Scientist: The target is a DM2 domain-containing protein: MLPQRMKKGIMDNPKKLATLIDLVNLPSTLREFVGQSQSSRLGCFRRVWSYIKDNNLQDPKNKNIVHCDEKLKSILLGKTQVELEELPMLIKLHFPKNQK
The starting design is a 78-residue minibinder: QPYVISPGLYRALMSLLDGMGALASLDEATDEDLEELRRRAEEVLSRMPPEKAEIWREIMDLALAELEEKIRERKARQ

In silico complex, binder last:
């Protein structure tokens, strides 16, 4: 009889195989925006950036500026406007410190 | 004014991140693709002021790591 936890999943293996990108449970506001219960910081950044592009939220005269709609405000500290370089940090704030 | 971040450099950065995501999503990247994208990412980051480069380096490193992991996972399936 094979006990074990052969369950595959070994906690150690996820750390070794995907050490640089960890999936975590998302806080409720970010979960609602992303549409998934788990994602990574990179995954959330990609979804935010896609949302900005798909909804034409960049300022037409300065593409570095984003004009937040209500959905985007809900995950960016309520800011009505952000610069693209703020996005990595504002998204990182939703993740535990050990996510980097 | 020093070249802090030009519009062209900014577009190159975002295009590169989009390209890495597309390759990861299609699950068709090769080790050669990864090496080339790593080189291009460093080229873009090296043209930024250090403070701006630090902001974006973390995201670039995560994108490259995602791609590397996708390549490894695909090889393990074969």
């Amino acid at each position: 009889m094979l006990p074990q936890r052969m369950k595959k999943g070994i906690m150690d293996n996820p750390k070794k195989l995907a050490t640089l990108i960890d999936l975590v449970n998302l806080p409720s506001t970010l979960r609602e925006f992303v549409g998934q219960s788990q994602s990574s910081r990179l995954g959330c950044f990609r979804r935010v950036w896609s949302y900005i592009k798909d909804n034409n939220l960049q300022d037409p005269k300065n593409k570095n500026i984003v004009h937040c709609d209500e959905k985007l405000k809900s995950i960016l500290l309520g800011k009505t406007q952000v610069e693209l370089e703020e996005l990595p940090m504002l998204i990182k704030l939703h993740f535990p410190k050990n996510q980097k | 004014q020093p070249y802090v971040i030009s519009p062209g450099l900014y577009r190159a950065l975002m295009s590169l991140l989009d390209g890495m995501g597309a390759l990861a999503s299609l699950d068709e990247a090769t080790d050669e693709d990864l090496e080339e994208l790593r080189r291009r990412a460093e080229e873009v980051l090296s043209r930024m002021p250090p403070e701006k480069a630090e902001i974006w380096r973390e995201i670039m490193d995560l994108a490259l790591a995602e791609l590397e992991e996708k390549i490894r996972e695909r090889k393990a399936r074969q």
Where do they meet?

Colleague: Binder helices 1 and 3 cover a hydrophobic patch that includes the target's L42, F45, W49, L84 and P88. Around it, acidic binder residues pair with target R41, R46, K53 and K92, while binder K52 pairs with target E85. All structures and binding outcomes here are computed, with no measurements behind them.

Scientist: Taking the start as the running best, is the I55->V/L62->M variant predicted to bind more strongly?

Colleague: No, it is predicted to bind far more weakly. In helix 3, I55 rests on target P88 and L62 on target L42. Valine is shorter and methionine more flexible, but the variant has no reliable placement, so neither substitution can be singled out.

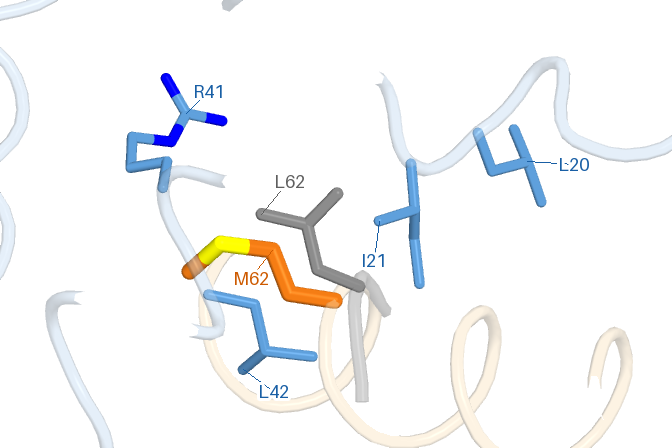
L62->M is overlaid on the earlier pose near target L20, I21, R41 and L42, with the old side chain gray, the new one orange and target residues blue. The close-ups each come from a single predicted structure, whose polar contacts are dashed; the discussion ignores those that don't recur across predictions.

Scientist: What happens to binding if we go with D18->F/G21->E?

Colleague: Predicted binding gets much weaker, with no dependable pose. In helix 1, D18 hydrogen-bonds to target W49 and forms a salt bridge with target K53, and phenylalanine can do neither. G21 only grazes target R46, and an acid there evidently fails to rescue the pair.

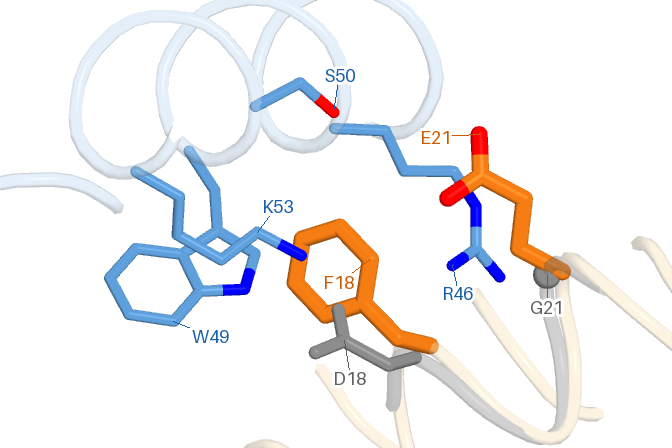
D18->F/G21->E is overlaid on the earlier pose beside target R46, W49 and K53.

Scientist: Is E58->Y/E66->Y a stronger binder?

Colleague: No, it is modelled as far weaker, and its placement is uncertain. These helix 3 glutamates form salt bridges, E58 with target R41 and K92, and E66 with target R46. Neutral tyrosines probably sacrifice that attraction.

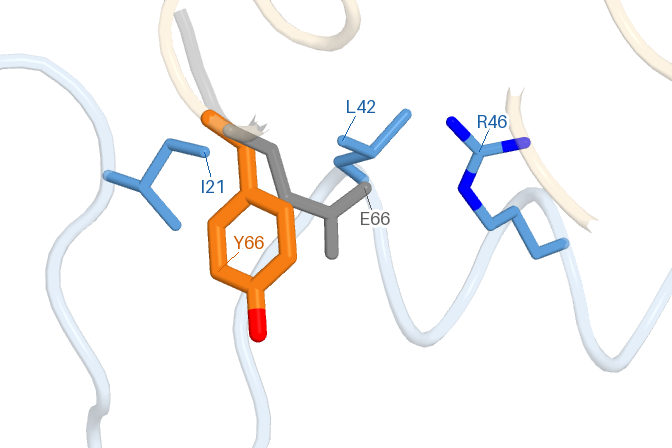
E66->Y is superposed on the earlier pose near target I21, L42 and R46.

Scientist: Does G21->Y/E66->M represent an improvement?

Colleague: No, a large predicted regression, without a trustworthy pose. Methionine might preserve E66's packing against target L42, but cannot keep its salt bridge to target R46. Tyrosine may also crowd that arginine where glycine leaves room.

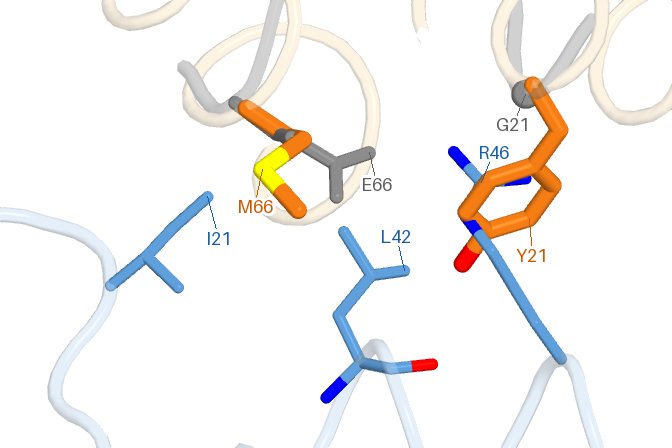
G21->Y/E66->M is laid onto the earlier pose beside target I21, L42 and R46.

Scientist: Is L17->Q/E66->Y predicted to bind more strongly?

Colleague: No, the prediction is far weaker binding. Binder L17, in helix 1, lies against target F45, where polar glutamine is probably a poor fit. Tyrosine again removes the charge facing target R46. No clear pose emerges to show which matters more.

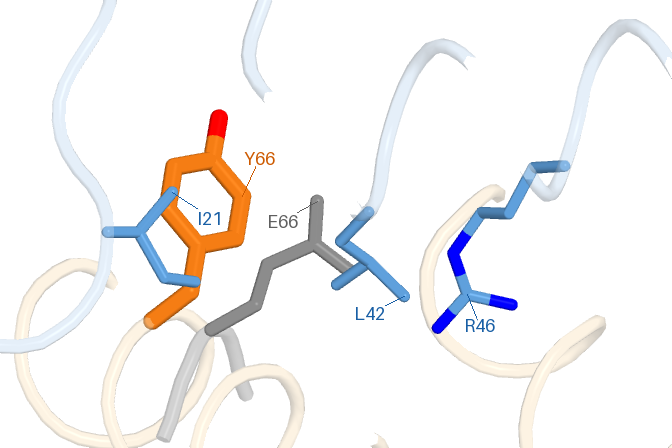
E66->Y is overlaid on the earlier pose with target I21, L42 and R46.

Scientist: What happens with M20->W/E58->K?

Colleague: Computed binding drops sharply, and the pose is unresolved. Lysine puts a positive charge where E58 pairs with target R41 and K92, so repulsion is plausible. M20, in helix 1, only brushes target R46, but tryptophan's bulk could contribute.

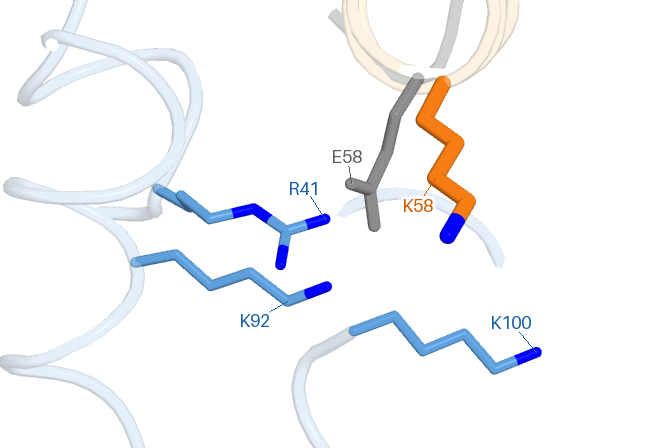
E58->K is superposed on the earlier pose near target R41 and K92.

Scientist: Is E58->D/A63->S a stronger binder?

Colleague: No, it is predicted to bind about as well, so the running best stays. Aspartate keeps the salt bridges to target R41 and K92, suggesting charge matters more than length here. In helix 3, A63 sits against target L42, while the similarly small serine just skims target L42 and R46.

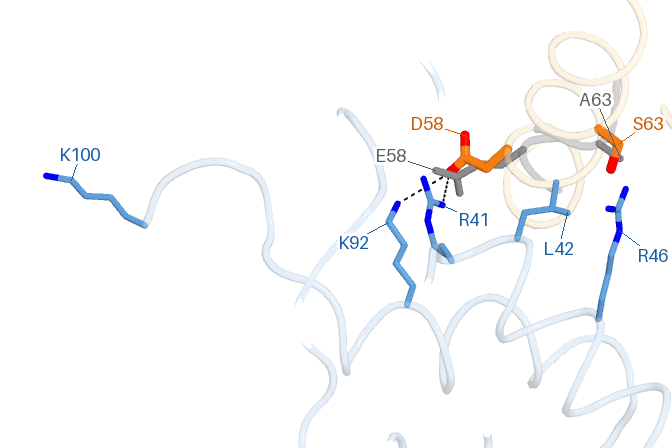
E58->D/A63->S is shown with target R41, L42, R46 and K92.

Scientist: Does L17->V/A63->S improve binding?

Colleague: No, it is a predicted regression. Valine still meets target F45, but binder L17's backbone hydrogen bond to target R46 is gone. The pose shifts, and S63 hydrogen-bonds to that arginine. Since the previous step tolerates serine, the shorter valine is the likelier cause.

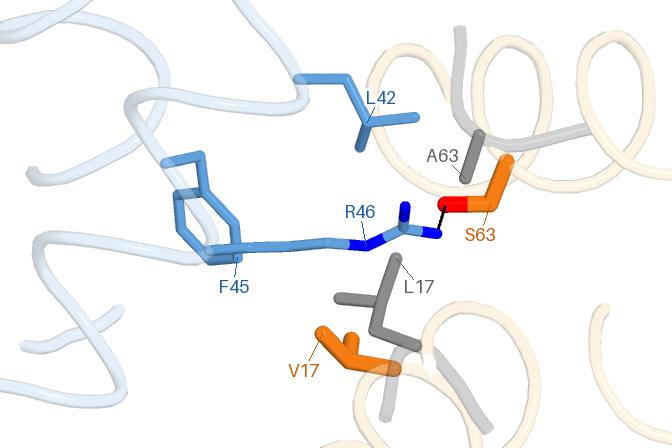
L17->V/A63->S is shown beside target L42, F45 and R46.

Scientist: Is D18->F/A63->I expected to bind more strongly?

Colleague: No, it is expected to bind much more weakly, with no credible placement. Phenylalanine again gives up D18's polar links to target W49 and K53, and isoleucine may be too bulky for alanine's place against target L42.

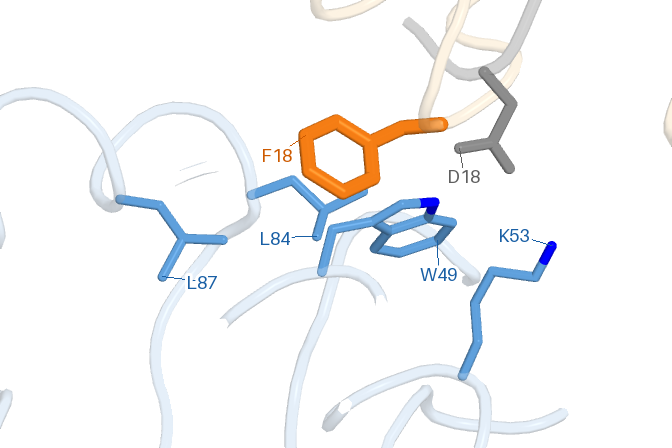
D18->F is shown with target W49, K53, L84 and L87.

Scientist: What happens to binding with Y10->P/P49->S?

Colleague: It improves greatly in the prediction, and this becomes the running best. In helix 1, Y10 contacts target L84, whereas proline contacts both L84 and E85 of the target. The pose shifts, bringing binder R11 against target K63, N64 and L84, while binder W56 leaves target L84 and binder I59 leaves target P88. Compact proline, often tolerated near a helix's start, may allow this reseating. Loop position 49 has no lasting target contact before or after, but the substitutions come together, so neither gets sole credit.

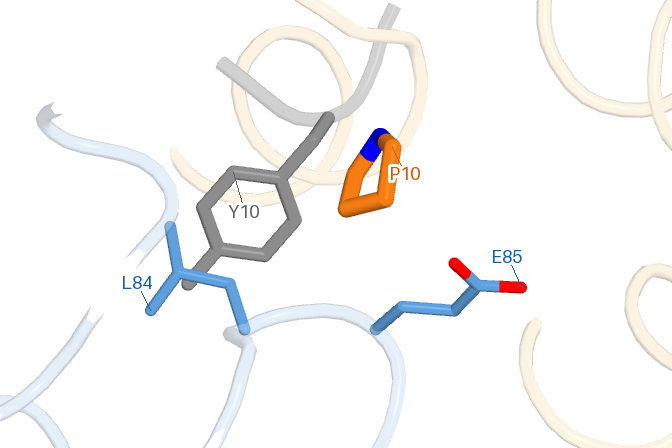
Y10->P is shown near target L84 and E85, with the old binder laid onto the new pose.

Scientist: Building on that, is K52->N/L62->I a stronger binder?

Colleague: No, it is predicted to be weaker. In helix 3, asparagine still touches target E85 but replaces K52's salt bridge with a hydrogen bond. Isoleucine keeps target L42 and adds target L20, and binder R11 gains a hydrogen bond to target N64. The lost charge pair, or isoleucine's poorer fit in a helix, may outweigh those gains.

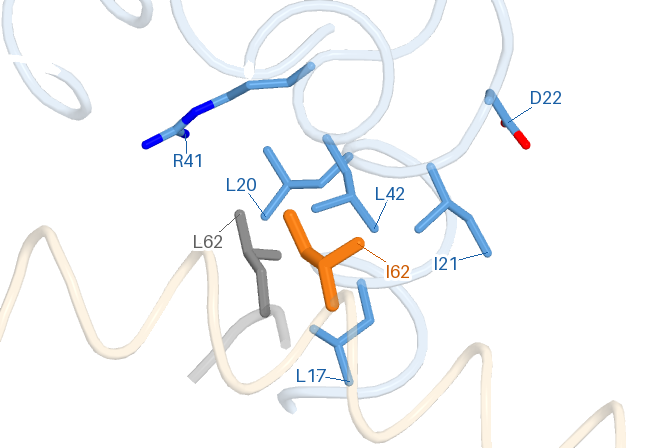
L62->I is shown among target L20, I21, R41 and L42.

Scientist: Does R11->I/A63->V represent an improvement?

Colleague: No, a large computed regression. Isoleucine keeps target K63 and L84 but loses the arginine's contact with target N64. Valine still meets target L42, though its extra bulk may help drive the accompanying pose shift. Binder E58 stops packing against target R41, and new contacts with target I10 and I21 apparently don't compensate.

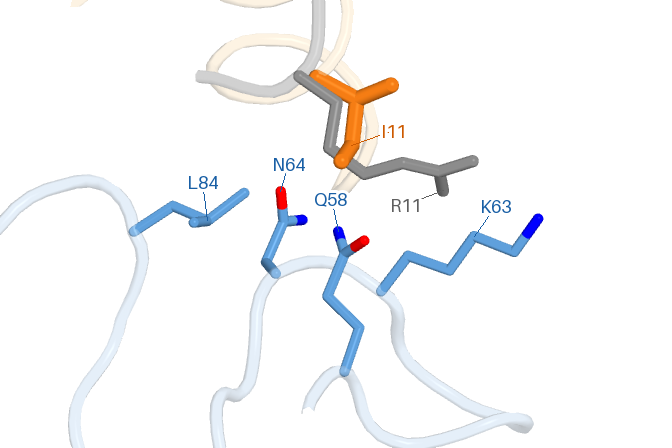
R11->I is shown near target K63, N64 and L84, with the old binder overlaid on the new pose.

Scientist: Is G21->A/A63->E predicted to bind more strongly?

Colleague: No, predicted binding is far weaker. Glutamate keeps target L42 and gains a salt bridge to target R46, while A21 loses glycine's faint contact with that arginine. But the binder shifts, pulling its P10 off target L84 and E85 and its R11 off target K63. Accommodating larger side chains may cost more than the new contacts return.

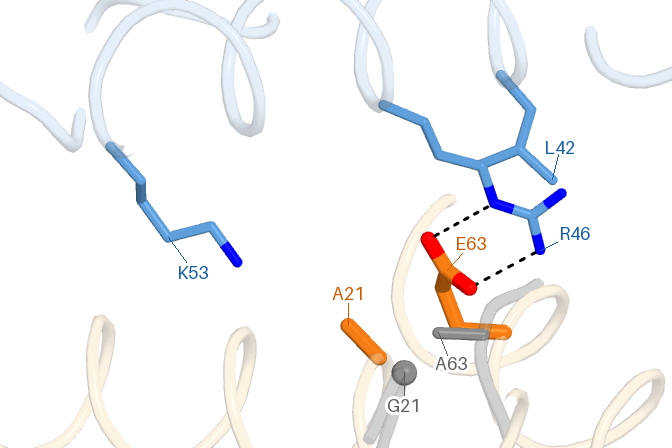
G21->A/A63->E is shown near target L42, R46 and K53, with the old binder laid onto the new pose.

Scientist: What happens if we go with P10->I/K52->E?

Colleague: Modelled binding gets far weaker, leaving no reliable pose. Glutamate likely repels target E85, the lysine's partner, and isoleucine may disturb proline's fit against target L84 and E85.

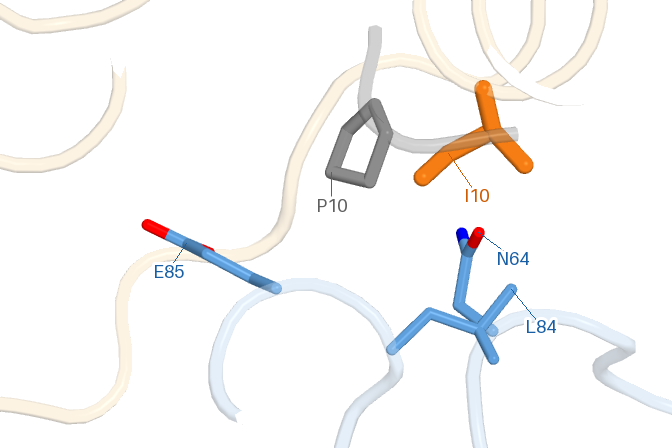
P10->I is overlaid on the earlier pose near target N64, L84 and E85.

Scientist: Is I59->V/A63->M a stronger binder?

Colleague: No, it is predicted to be much weaker and cannot be placed with confidence. Shortening I59, in helix 3, may loosen its packing on target F45, while methionine may overfill the space A63 occupies beside target L42.

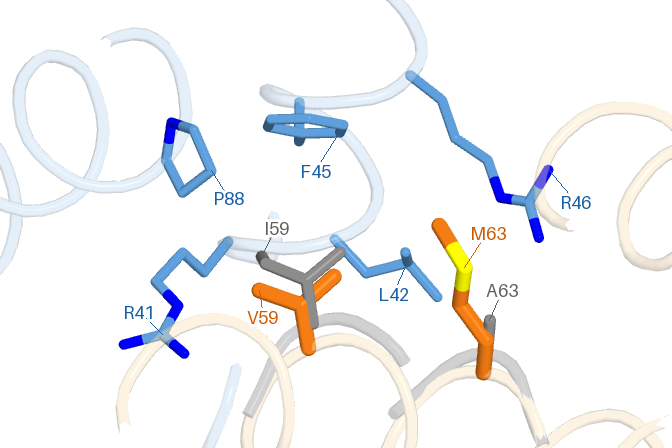
I59->V/A63->M is superposed on the earlier pose with target L42, F45, R46 and P88.

Scientist: Does I55->M/W56->L improve binding?

Colleague: No, it is a severe predicted regression with an uncertain pose. In helix 3, I55 lies against target P88 and M89, and W56 spans target F45, E85 and P88. Both replacements are hydrophobic, so shape probably matters: leucine lacks tryptophan's broad ring, and methionine lacks isoleucine's branch.

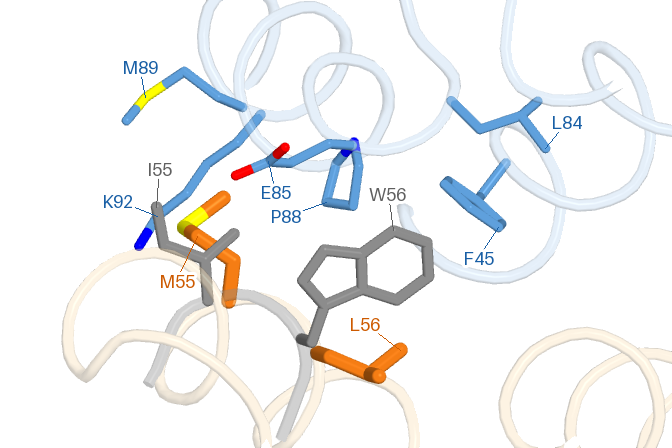
I55->M/W56->L is laid onto the earlier pose near target F45, E85, P88 and M89.

Scientist: Is L37->Y/L62->M predicted to bind more strongly?

Colleague: Yes, it is predicted to bind more strongly and becomes the running best. Where L62 meets target L42, flexible methionine also reaches target L20 and R41, plausibly filling that surface better. Position 37, in helix 2, makes no persistent target contact either way, though tyrosine could help indirectly. L62->M also appears in the first step, so that loss may reflect I55->V or the different background.

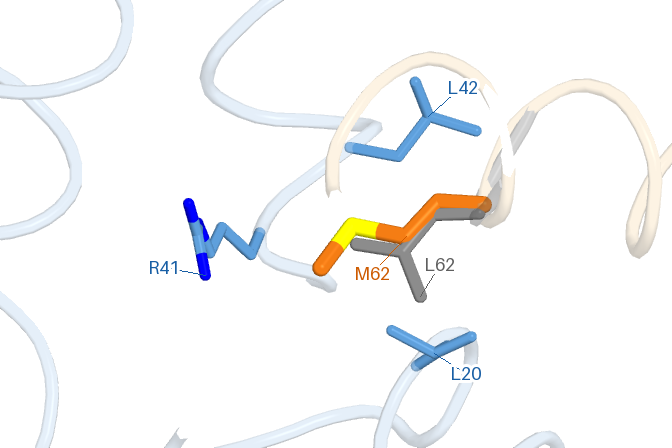
L62->M is shown with target L20, R41 and L42, with the old binder overlaid on the new pose.

Scientist: From there, what happens with D18->W/E58->W?

Colleague: Expected binding falls steeply, and no convincing pose remains. Tryptophans cannot reproduce D18's salt bridge to target K53 or E58's to target R41 and K92. Aromatic bulk seems a poor exchange for charge here.

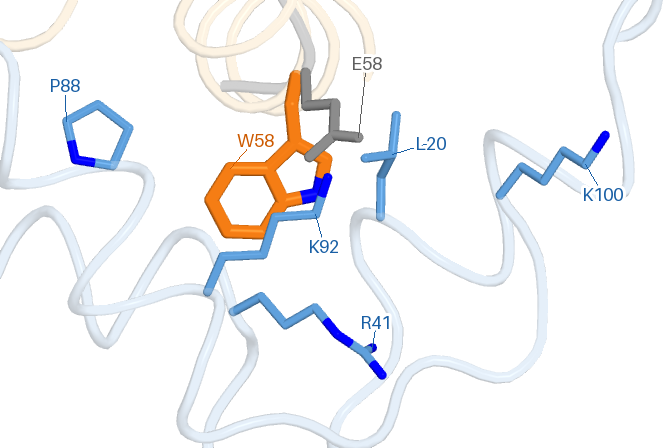
E58->W is shown among target L20, R41, P88 and K92.

Scientist: Is E58->H/D61->N a stronger binder?

Colleague: No, it is computed to be weaker. Histidine loses E58's salt bridges and only grazes target R41. Nearby in helix 3, D61 pairs with target K16, whereas asparagine has no stable contact. Binder I59 regains target P88, but that probably cannot offset the lost charges.

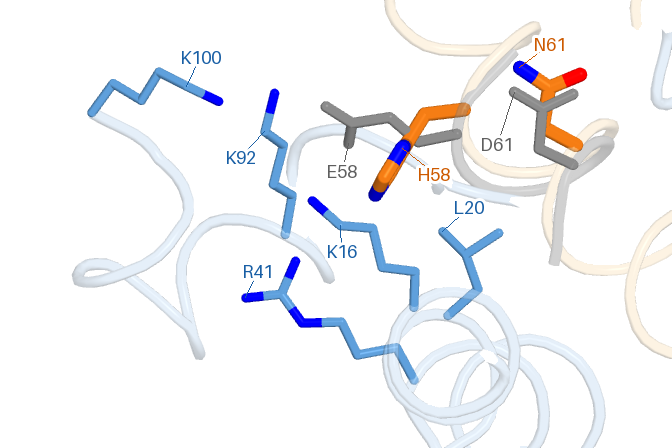
E58->H/D61->N is shown near target K16, R41 and K92.

Scientist: Which design is best overall?

Colleague: The one carrying Y10->P/L37->Y/P49->S/L62->M, which has a confidently modelled interface and is predicted to bind far better than the start: QPYVISPGLPRALMSLLDGMGALASLDEATDEDLEEYRRRAEEVLSRMSPEKAEIWREIMDMALAELEEKIRERKARQ

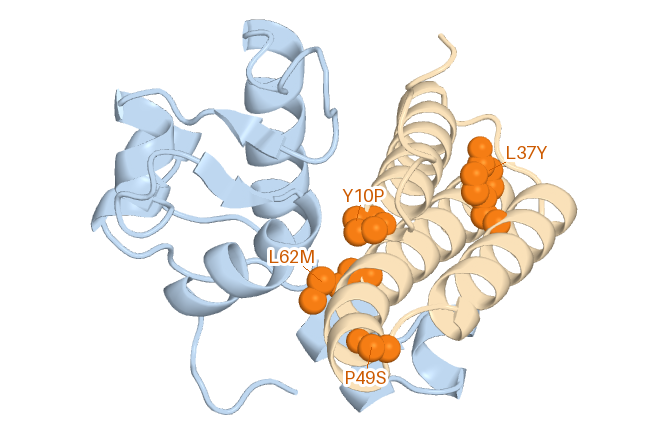
The final complex shows the target in pale blue and the binder in pale orange, with side chains that differ from the start as orange spheres.

Scientist: So what does this target want from a binder?

Colleague: The predictions favor a closely fitted hydrophobic center. Binder M14, L17, W56 and I59 cover target F45, and binder I55 and W56 cover target P88. The best design adds compact P10 against target L84 and E85, long R11 reaching the target's K63 and N64 loop, and flexible M62 across target L20, R41 and L42. Binder position 63 appears to need a small side chain.

Around that center, they favor complementary charges: binder D18 for target K53, glutamate or aspartate at binder 58 for target R41 and K92, binder D61 for target K16, binder E66 for target R46, and binder K52 for target E85. They argue against neutralizing or reversing those charges, shortening the central hydrophobic side chains, or putting anything larger than serine at 63. Because every step changes a pair of residues, these individual preferences remain inferences.